# Fitting a minibinder to an AraC-family regulator

The starting design is a helical minibinder of 65 residues that rests its second and third helices against the target, a two-component transcriptional regulator of the AraC family from Spirochaetales.

Starting design: MSEKEKVYEAIAKYIAQLPEPLKSRFEFIANVALAIYDPNDPKSKESAARLLGWVKEMVEKAKQQ

Target: MYTLVIVDDEKELLEGLSSYFPWESIGFEVVGSFGDGRSALAYCKKERVDVLLTDIRMPFMSGLELIEQLKALPTCPLFCIMSAYNDFEYAKKAISYGVQEYLVKPAAFEEIQATFEKIRHTLDGTVPSAASDTAQDAGNPLVSQTFVIVQKRLSSCTLQNIAGELGVTSSYLSRLFKEETGQNFQDYLLSVKMETARRMLESKIGYKNKEIARALGYQDTQNFCRTFRKCFGKSPQKFKTEMGQ

Predicted complex (target, then binder):
Amino acid sequence: MYTLVIVDDEKELLEGLSSYFPWESIGFEVVGSFGDGRSALAYCKKERVDVLLTDIRMPFMSGLELIEQLKALPTCPLFCIMSAYNDFEYAKKAISYGVQEYLVKPAAFEEIQATFEKIRHTLDGTVPSAASDTAQDAGNPLVSQTFVIVQKRLSSCTLQNIAGELGVTSSYLSRLFKEETGQNFQDYLLSVKMETARRMLESKIGYKNKEIARALGYQDTQNFCRTFRKCFGKSPQKFKTEMGQ
Amino acid sequence: MSEKEKVYEAIAKYIAQLPEPLKSRFEFIANVALAIYDPNDPKSKESAARLLGWVKEMVEKAKQQ
């Protein structure tokens, strides 16, 4: 079941969609509902969310501003906009921001269901599969869940806490991960972190090295910078300078 | 008339008493919440009853203003 956050400054719609729409029947669980973009942003910085459903026109932080800031996070949700009919100009802009889907309020149940079925299929396609259709139970549940946990909790996950969550020993999970993927877990985790760092350095937001280090779970910015240099052959500062040129 | 339509109409009578923009908002909520209403499912009945109670509460709140 995928996680959903709903953002809308209209209190009744927010409650109605969050509490009375049968999200679970279409494969989603509402894990947060927010009346403003700032609260939604703060939540998504702390928690991995699979899908964000947001209105466009909201006071202080529009849905488009919210999406822009979320796209700069180490992991970001898929986006769906639900807007009033008279907001069509803003909805057209949303396409350039790479939103997955948009809906016009009021939307029929079937429209919402069909839209979120498309979103679910996209999410299903983002789960790494080491042995999709070629092996009996090949997407070993433990390895598949390990990929999901890394995507959800990049800054805080370790082999030890993943193994503990899955009810197995670290040694067992390490061996299983290597056998199923051909890759050492620590090398995989490092590659995901360093690719995420690269994307943050390329972001228009202009993340500082300290912010990147914190987002990836490094306690010491210097350790992050050293690791980045080892992986990319240049410091984060030099990488950003050469990218800008 | 189906039982789903009867439930919807019972709720809609209260929704009609709401001022805009609440009326339009609750029309949307009711349409999506009841779209898969099943009279044989206790959870469906419970959800419809909760929605009716909420609409009634909003009608009473609107009358006090």
């Amino acid at each position: 079941m995928y996680t959903l956050v709903i953002v809308d400054d209209e209190k009744e719609l927010l409650e109605g969609l969050s509490s009375y729409f049968p999200w679970e029947s279409i494969g989603f669980e509402v894990v947060g509902s927010f009346g403003d973009g700032r609260s939604a942003l703060a939540y998504c910085k702390k928690e991995r969310v699979d899908v964000l459903l947001t209105d466009i026109r909201m006071p202080f932080m529009s849905g488009l501003e919210l999406i822009e800031q979320l796209k700069a996070l180490p992991t970001c949700p898929l986006f769906c906009i639900m807007s009033a009919y008279n907001d069509f100009e803003y909805a057209k802009k949303a396409i350039s921001y790479g939103v997955q889907e948009y809906l016009v309020k009021p939307a029929a149940f079937e429209e919402i269901q069909a839209t979120f079925e498309k979103i679910r299929h996209t999410l299903d396609g983002t789960v790494p599969s080491a042995a999709s259709d070629t092996a009996q139970d090949a997407g070993n549940p433990l390895v598949s869940q390990t990929f999901v946990i890394v995507q959800k909790r990049l800054s805080s996950c370790t082999l030890q806490n993943i193994a503990g969550e899955l009810g197995v020993t670290s040694s067992y999970l390490s061996r299983l991960f290597k056998e199923e993927t051909g890759q050492n877990f620590q090398d995989y985790l490092l590659s995901v972190k360093m690719e995420t760092a690269r994307r943050m350095l390329e972001s228009k937001i202009g993340y500082k090295n300290k912010e990147i280090a914190r987002a990836l779970g490094y306690q010491d910015t210097q350790n992050f910078c050293r690791t980045f240099r080892k992986c990319f052959g240049k410091s984060p500062q030099k990488f950003k300078t050469e990218m800008g040129q | 008339m189906s039982e789903k339509e009867k439930v919807y109409e019972a709720i809609a009578k209260y929704i009609a008493q709401l001022p805009e923009p609440l009326k339009s908002r609750f029309e949307f909520i009711a349409n999506v919440a009841l779209a898969i209403y099943d009279p044989n499912d206790p959870k469906s009945k419970e959800s419809a009853a909760r929605l009716l109670g909420w609409v009634k509460e909003m009608v009473e709140k609107a009358k006090q203003q």

The binder's second helix runs from the target's acidic Glu10 and Glu12 across a hydrophobic surface that includes Leu13, Phe21 and Phe109. Its third helix lies against target Tyr20. All structures and binding effects here come from computation rather than experiment.

Each candidate makes changes to the binder and is compared with the reference, the best design so far, from which it is built.

## Candidate 1

What happens with leucine in place of Glu3 and phenylalanine in place of Trp54?

Predicted affinity decreases sharply, and no reliable binding pose emerges. Glu3, in the first helix, has no lasting contact with the target, whereas Trp54, in the third, covers target Glu12, Glu15, Gly16 and Tyr20. A smaller ring may be unable to span that patch.

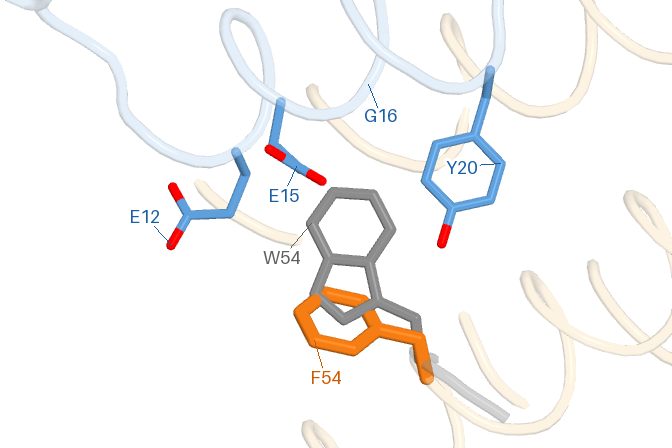
Phenylalanine (orange) in place of binder Trp54 (gray), with target Glu12, Glu15, Gly16 and Tyr20 (blue). Only one of the repeated predictions is pictured each time, with dashes for its possible hydrogen bonds; only those that persist from model to model count as bonds in the text.

## Candidate 2

How does the binder fare with serine in place of Ile29 and phenylalanine in place of Leu51?

The predicted loss is large, and the binder's placement becomes uncertain. Ile29 sits against target Glu12, Leu13 and Gly16, and Leu51 against target Tyr20. Small, polar serine could leave a gap, while phenylalanine could crowd the tyrosine.

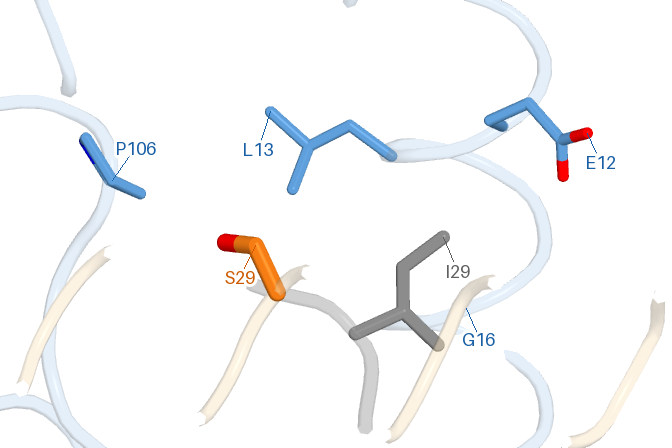
Serine in place of binder Ile29, with target Glu12, Leu13 and Gly16.

## Candidate 3

What follows from glycine in place of Ile36 and glutamate in place of Pro42?

The pair is computed to be highly unfavorable, leaving no dependable pose. Ile36, in a loop, touches target Pro22 and Phe109, while Pro42 has no steady partner. Glycine removes the contacting side chain, and both changes may loosen the backbone.

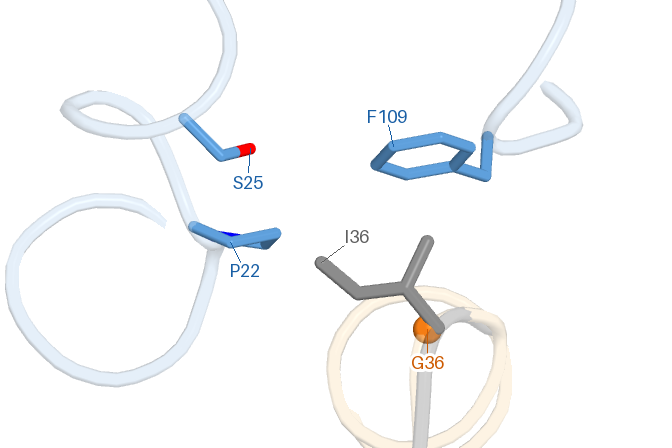
Glycine in place of binder Ile36, with target Pro22, Ser25 and Phe109.

## Candidate 4

What is the effect of phenylalanine in place of Val32 and arginine in place of Lys45?

Predicted affinity increases greatly, and both changes enter the reference. Val32, in the second helix, reaches only target Phe21. Phenylalanine also reaches Gly16, Leu17, Tyr20 and Phe109, although binder Arg25 loses touch with target Leu13. Neither residue at position 45 steadily contacts the target, so filling this aromatic-lined hollow is the likely explanation, though the changes are not tested separately.

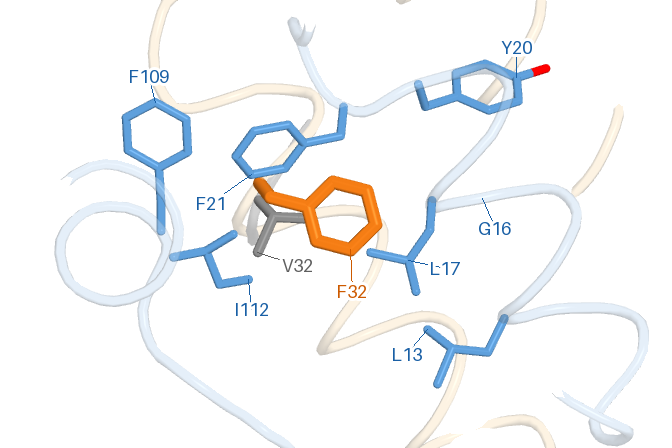
Phenylalanine in place of binder Val32, with target Leu17, Tyr20, Phe21 and Phe109.

## Candidate 5

What comes of lysine in place of Arg25 and leucine in place of Phe28?

They are predicted to diminish binding severely. Arg25 forms salt bridges with target Glu10 and Glu12, and Phe28 nestles among target Leu13, Met82, Lys105, Pro106, Ala107 and Ile112. Neither replacement holds a steady contact. The binder shifts, and its Ile29, Phe32 and Ile36 lose contacts too. Preserving charge and hydrophobicity is apparently insufficient without the matching shapes.

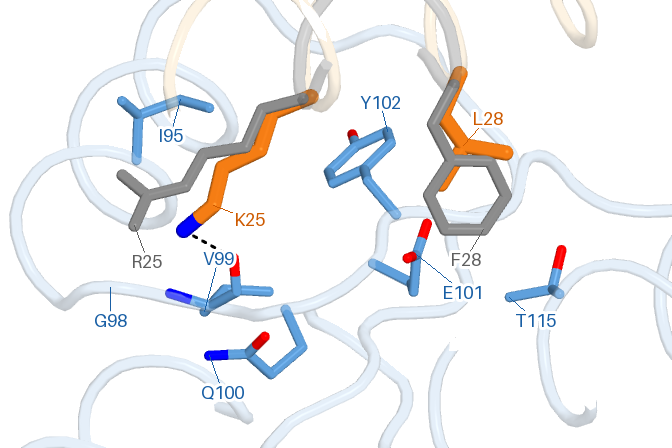
Lysine in place of binder Arg25 and leucine in place of Phe28, with target Ile95, Gln100, Glu101 and Tyr102.

## Candidate 6

What about tryptophan in place of Phe28 and isoleucine in place of Phe32?

The result is a predicted loss. Tryptophan keeps most of the old contacts and hydrogen-bonds to the backbone of target Ala107, but gives up Ile112. Isoleucine touches only target Phe21. The backbone of binder Leu51 also gains a hydrogen bond to target Tyr20, yet the new bonds seem not to repay the lost packing.

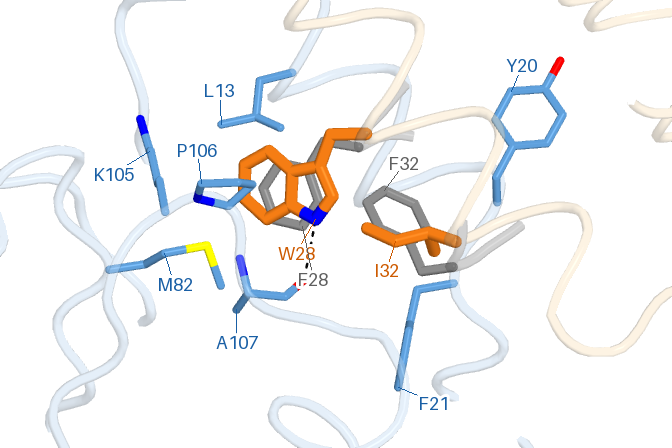
Tryptophan in place of binder Phe28 and isoleucine in place of Phe32, with target Tyr20, Phe21, Met82 and Ala107.

## Candidate 7

How does binding respond to methionine in place of Phe32 and threonine in place of Ser47?

Predicted affinity decreases steeply. Methionine retains target Gly16, Leu17 and Phe21 but misses Tyr20 and Phe109. Threonine settles against target Tyr20, which serine only grazes, and binder Arg25 regains target Leu13. Losing ring-to-ring packing may matter, but the contacts do not explain why this loss exceeds the previous one.

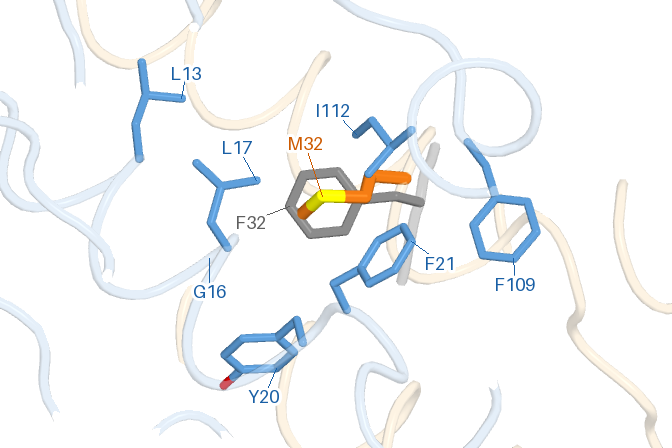
Methionine in place of binder Phe32, with target Leu17, Tyr20, Phe21 and Phe109.

## Candidate 8

What happens with phenylalanine in place of Ala35 and lysine in place of Ile36?

The pair is predicted to boost binding, and both changes carry forward into the reference. At the end of the second helix, phenylalanine keeps alanine's contact with target Phe109 and extends to Glu110. Lysine stays against target Phe109 but lets go of Pro22. Broader coverage by the ring may help, as may a positive charge near an acidic residue.

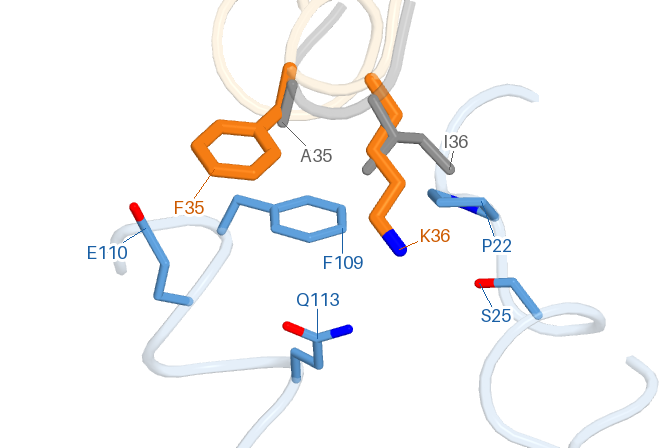
Phenylalanine in place of binder Ala35 and lysine in place of Ile36, with target Pro22, Phe109 and Glu110.

## Candidate 9

What follows from leucine in place of Ile29 and phenylalanine in place of Ala33?

A large predicted loss follows, with no trustworthy pose. In the reference, Ile29 meets target Glu12, Leu13 and Gly16, and Ala33 meets target Tyr20. This close fit between helices may leave little room for different branching or a bulky ring.

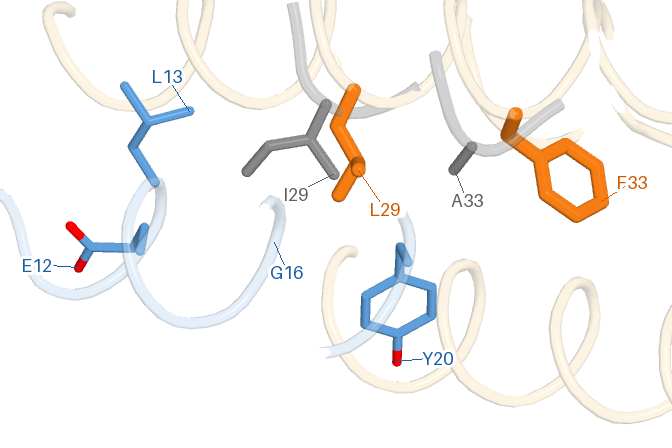
Leucine in place of binder Ile29 and phenylalanine in place of Ala33, with target Glu12, Leu13, Gly16 and Tyr20.

## Candidate 10

How does the binder fare with tyrosine in place of Arg25 and histidine in place of Phe32?

The combination is computed to be strongly unfavorable, and the binder cannot be placed reliably. Tyrosine lacks the charge for arginine's salt bridges to target Glu10 and Glu12. Histidine, smaller and more polar than phenylalanine, probably suits target Leu17 and Phe21 less well.

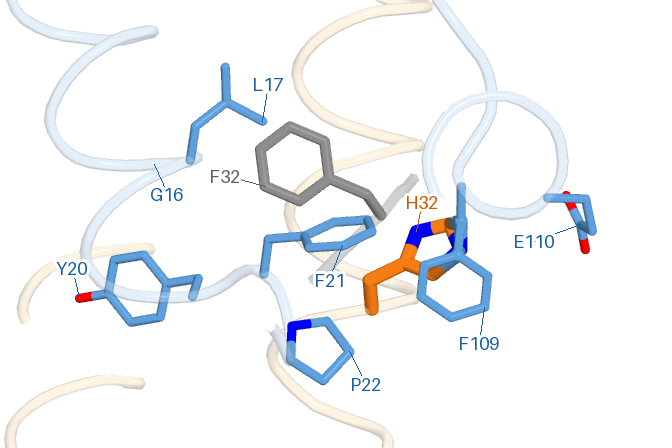
Histidine in place of binder Phe32, with target Leu17, Tyr20, Phe21 and Phe109.

## Candidate 11

What is the effect of isoleucine in place of Phe32 and valine in place of Phe35?

Predicted affinity decreases. On the target, isoleucine keeps Phe21 and adds Ile112 but loses Gly16, Leu17, Tyr20 and Phe109, while valine keeps Phe109 but loses Glu110. Binder Arg25 regains target Leu13, and the backbone of binder Leu51 hydrogen-bonds to target Tyr20. These additions apparently cannot make up for the missing rings.

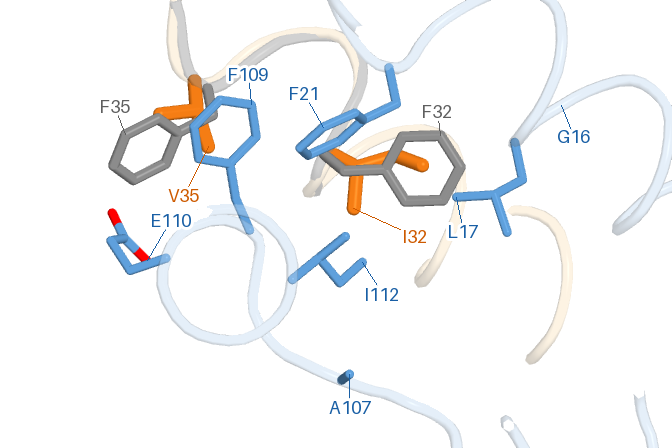
Isoleucine in place of binder Phe32 and valine in place of Phe35, with target Phe21, Phe109, Glu110 and Ile112.

## Candidate 12

What comes of tryptophan in place of Phe28 and proline in place of Lys36?

They are predicted to diminish binding greatly. Tryptophan again trades target Ile112 for a hydrogen bond to the Ala107 backbone. Proline touches target Pro22 as well as Phe109, and binder Arg25 regains target Leu13. These contacts do not account for so large a loss; a constrained loop or an oversized ring might.

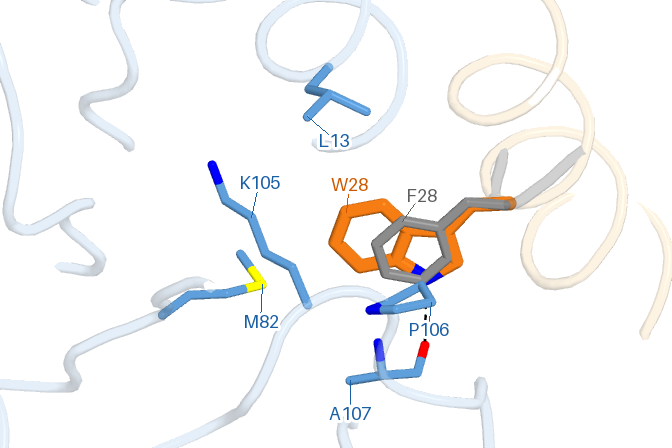
Tryptophan in place of binder Phe28, with target Leu13, Met82, Pro106 and Ala107.

## Candidate 13

What about methionine in place of Phe35 and lysine in place of Trp54?

The predicted loss is heavy, and the pose is unresolved. The changes remove one ring from target Phe109 and Glu110 and another from target Glu12, Glu15, Gly16 and Tyr20. Lysine could in principle pair with the glutamates, but this result and candidate 1 suggest that the patch prefers tryptophan's broad face.

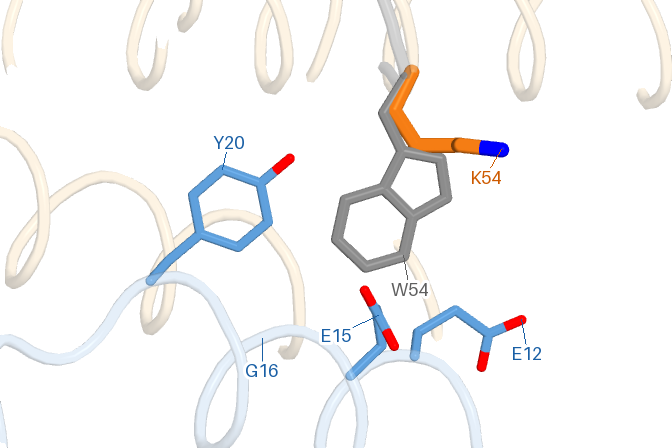
Lysine in place of binder Trp54, with target Glu12, Glu15, Gly16 and Tyr20.

## Candidate 14

How does binding respond to valine in place of Phe32 and isoleucine in place of Ala33?

Predicted affinity decreases sharply, with no convincing pose. Valine in the starting design reaches only target Phe21, so the ring's wider packing is presumably lost. Because that design does dock with valine, crowding of target Tyr20 by isoleucine may contribute as well.

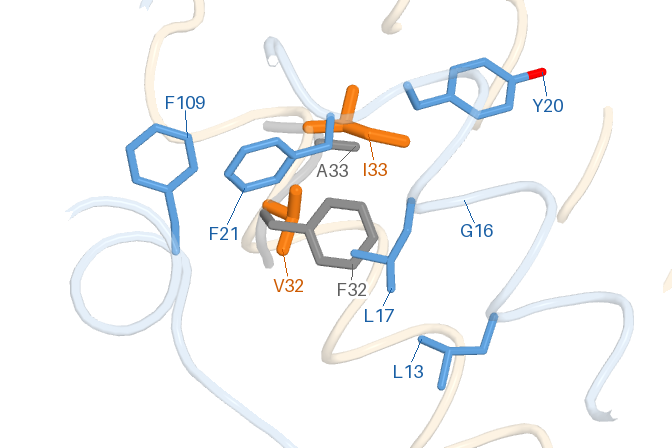
Valine in place of binder Phe32 and isoleucine in place of Ala33, with target Leu17, Tyr20, Phe21 and Phe109.

## Candidate 15

What happens with aspartate in place of Phe28 and isoleucine in place of Leu51?

This pair is computed to be very unfavorable and yields no well-defined complex. Aspartate would bring a charge into the ring's largely nonpolar pocket by target Leu13, Met82 and Ile112, probably at a high cost in lost hydration. Isoleucine may also disturb leucine's fit against target Tyr20.

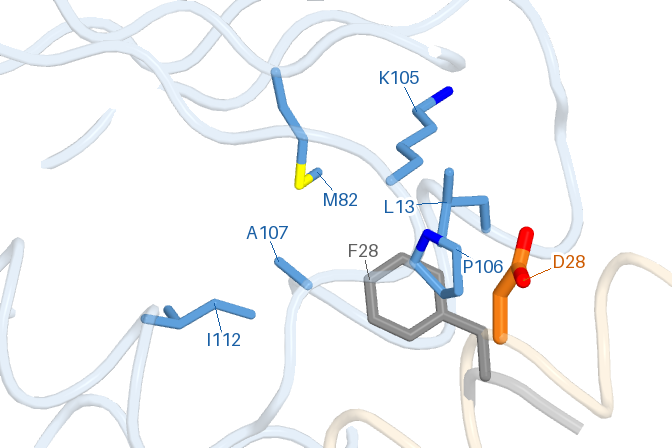
Aspartate in place of binder Phe28, with target Leu13, Met82, Pro106 and Ile112.

## Candidate 16

What follows from tyrosine in place of Phe32 and phenylalanine in place of Arg50?

There is a large predicted loss, and the binder's position is left in doubt. Tyrosine's hydroxyl may find neither room nor a partner among target Leu17, Phe21 and Phe109. Arg50 only brushes target Tyr20 in the reference, but replacing it could affect the binder's own third helix.

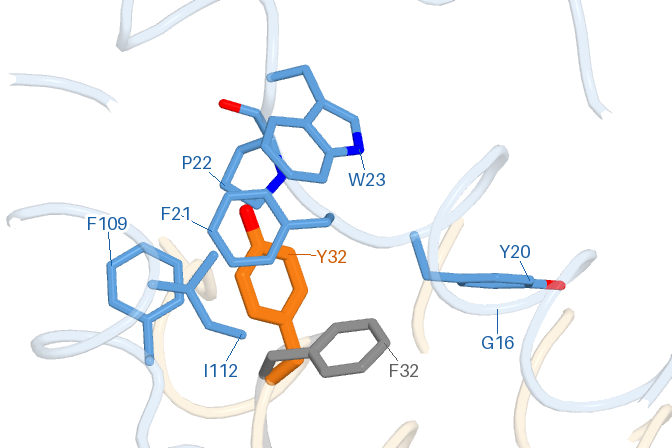
Tyrosine in place of binder Phe32, with target Tyr20, Phe21, Trp23 and Phe109.

## Candidate 17

What is the effect of lysine in place of Leu22 and proline in place of Phe32?

The changes are predicted to diminish binding drastically, and no credible pose remains. Leu22 rests against target Glu12, which lysine might attract. Proline, however, removes the ring that reaches target Tyr20, Phe21 and Phe109, and it probably distorts the second helix.

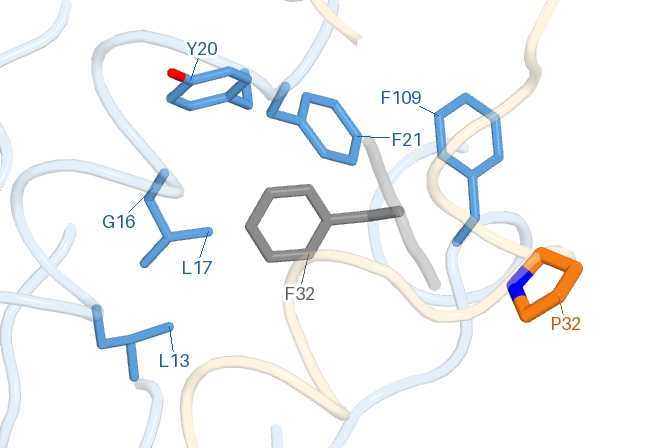
Proline in place of binder Phe32, with target Leu17, Tyr20, Phe21 and Phe109.

## What this target wants from a binder

The best design is candidate 8, with a large predicted gain over the start and a confidently modelled interface. It carries phenylalanine in place of both Val32 and Ala35, lysine in place of Ile36 and arginine in place of Lys45.

Final design: MSEKEKVYEAIAKYIAQLPEPLKSRFEFIANFALFKYDPNDPKSRESAARLLGWVKEMVEKAKQQ

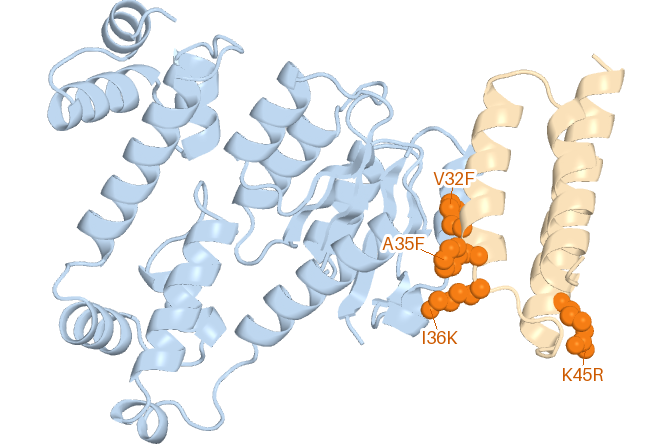
The final complex, with the target pale blue, the binder pale orange and side chains that differ from the start as orange spheres.

Because the changes come in pairs, preferences at single positions are inferences. The predictions favor a row of phenylalanines on the binder's second helix: Phe28 in the pocket by target Leu13 and Met82, Phe32 among target Tyr20, Phe21 and Phe109, and Phe35 over target Phe109 and Glu110, with binder Lys36 alongside.

They also favor keeping binder Arg25 for salt bridges to target Glu10 and Glu12, with branched Ile29 and small Ala33 where the binder meets the target helix. On the binder's third helix, broad Trp54 and nonpolar Leu51 cover target Tyr20, while binder Leu22, Phe26 and Met58 gather around target Glu12.

The predictions disfavor shrinking the interface rings, adding polarity at binder positions 28 and 32, enlarging position 33, and putting glycine or proline at position 36 or proline within the second helix. New hydrogen bonds bring no predicted gain in the candidates that give up packing along the way.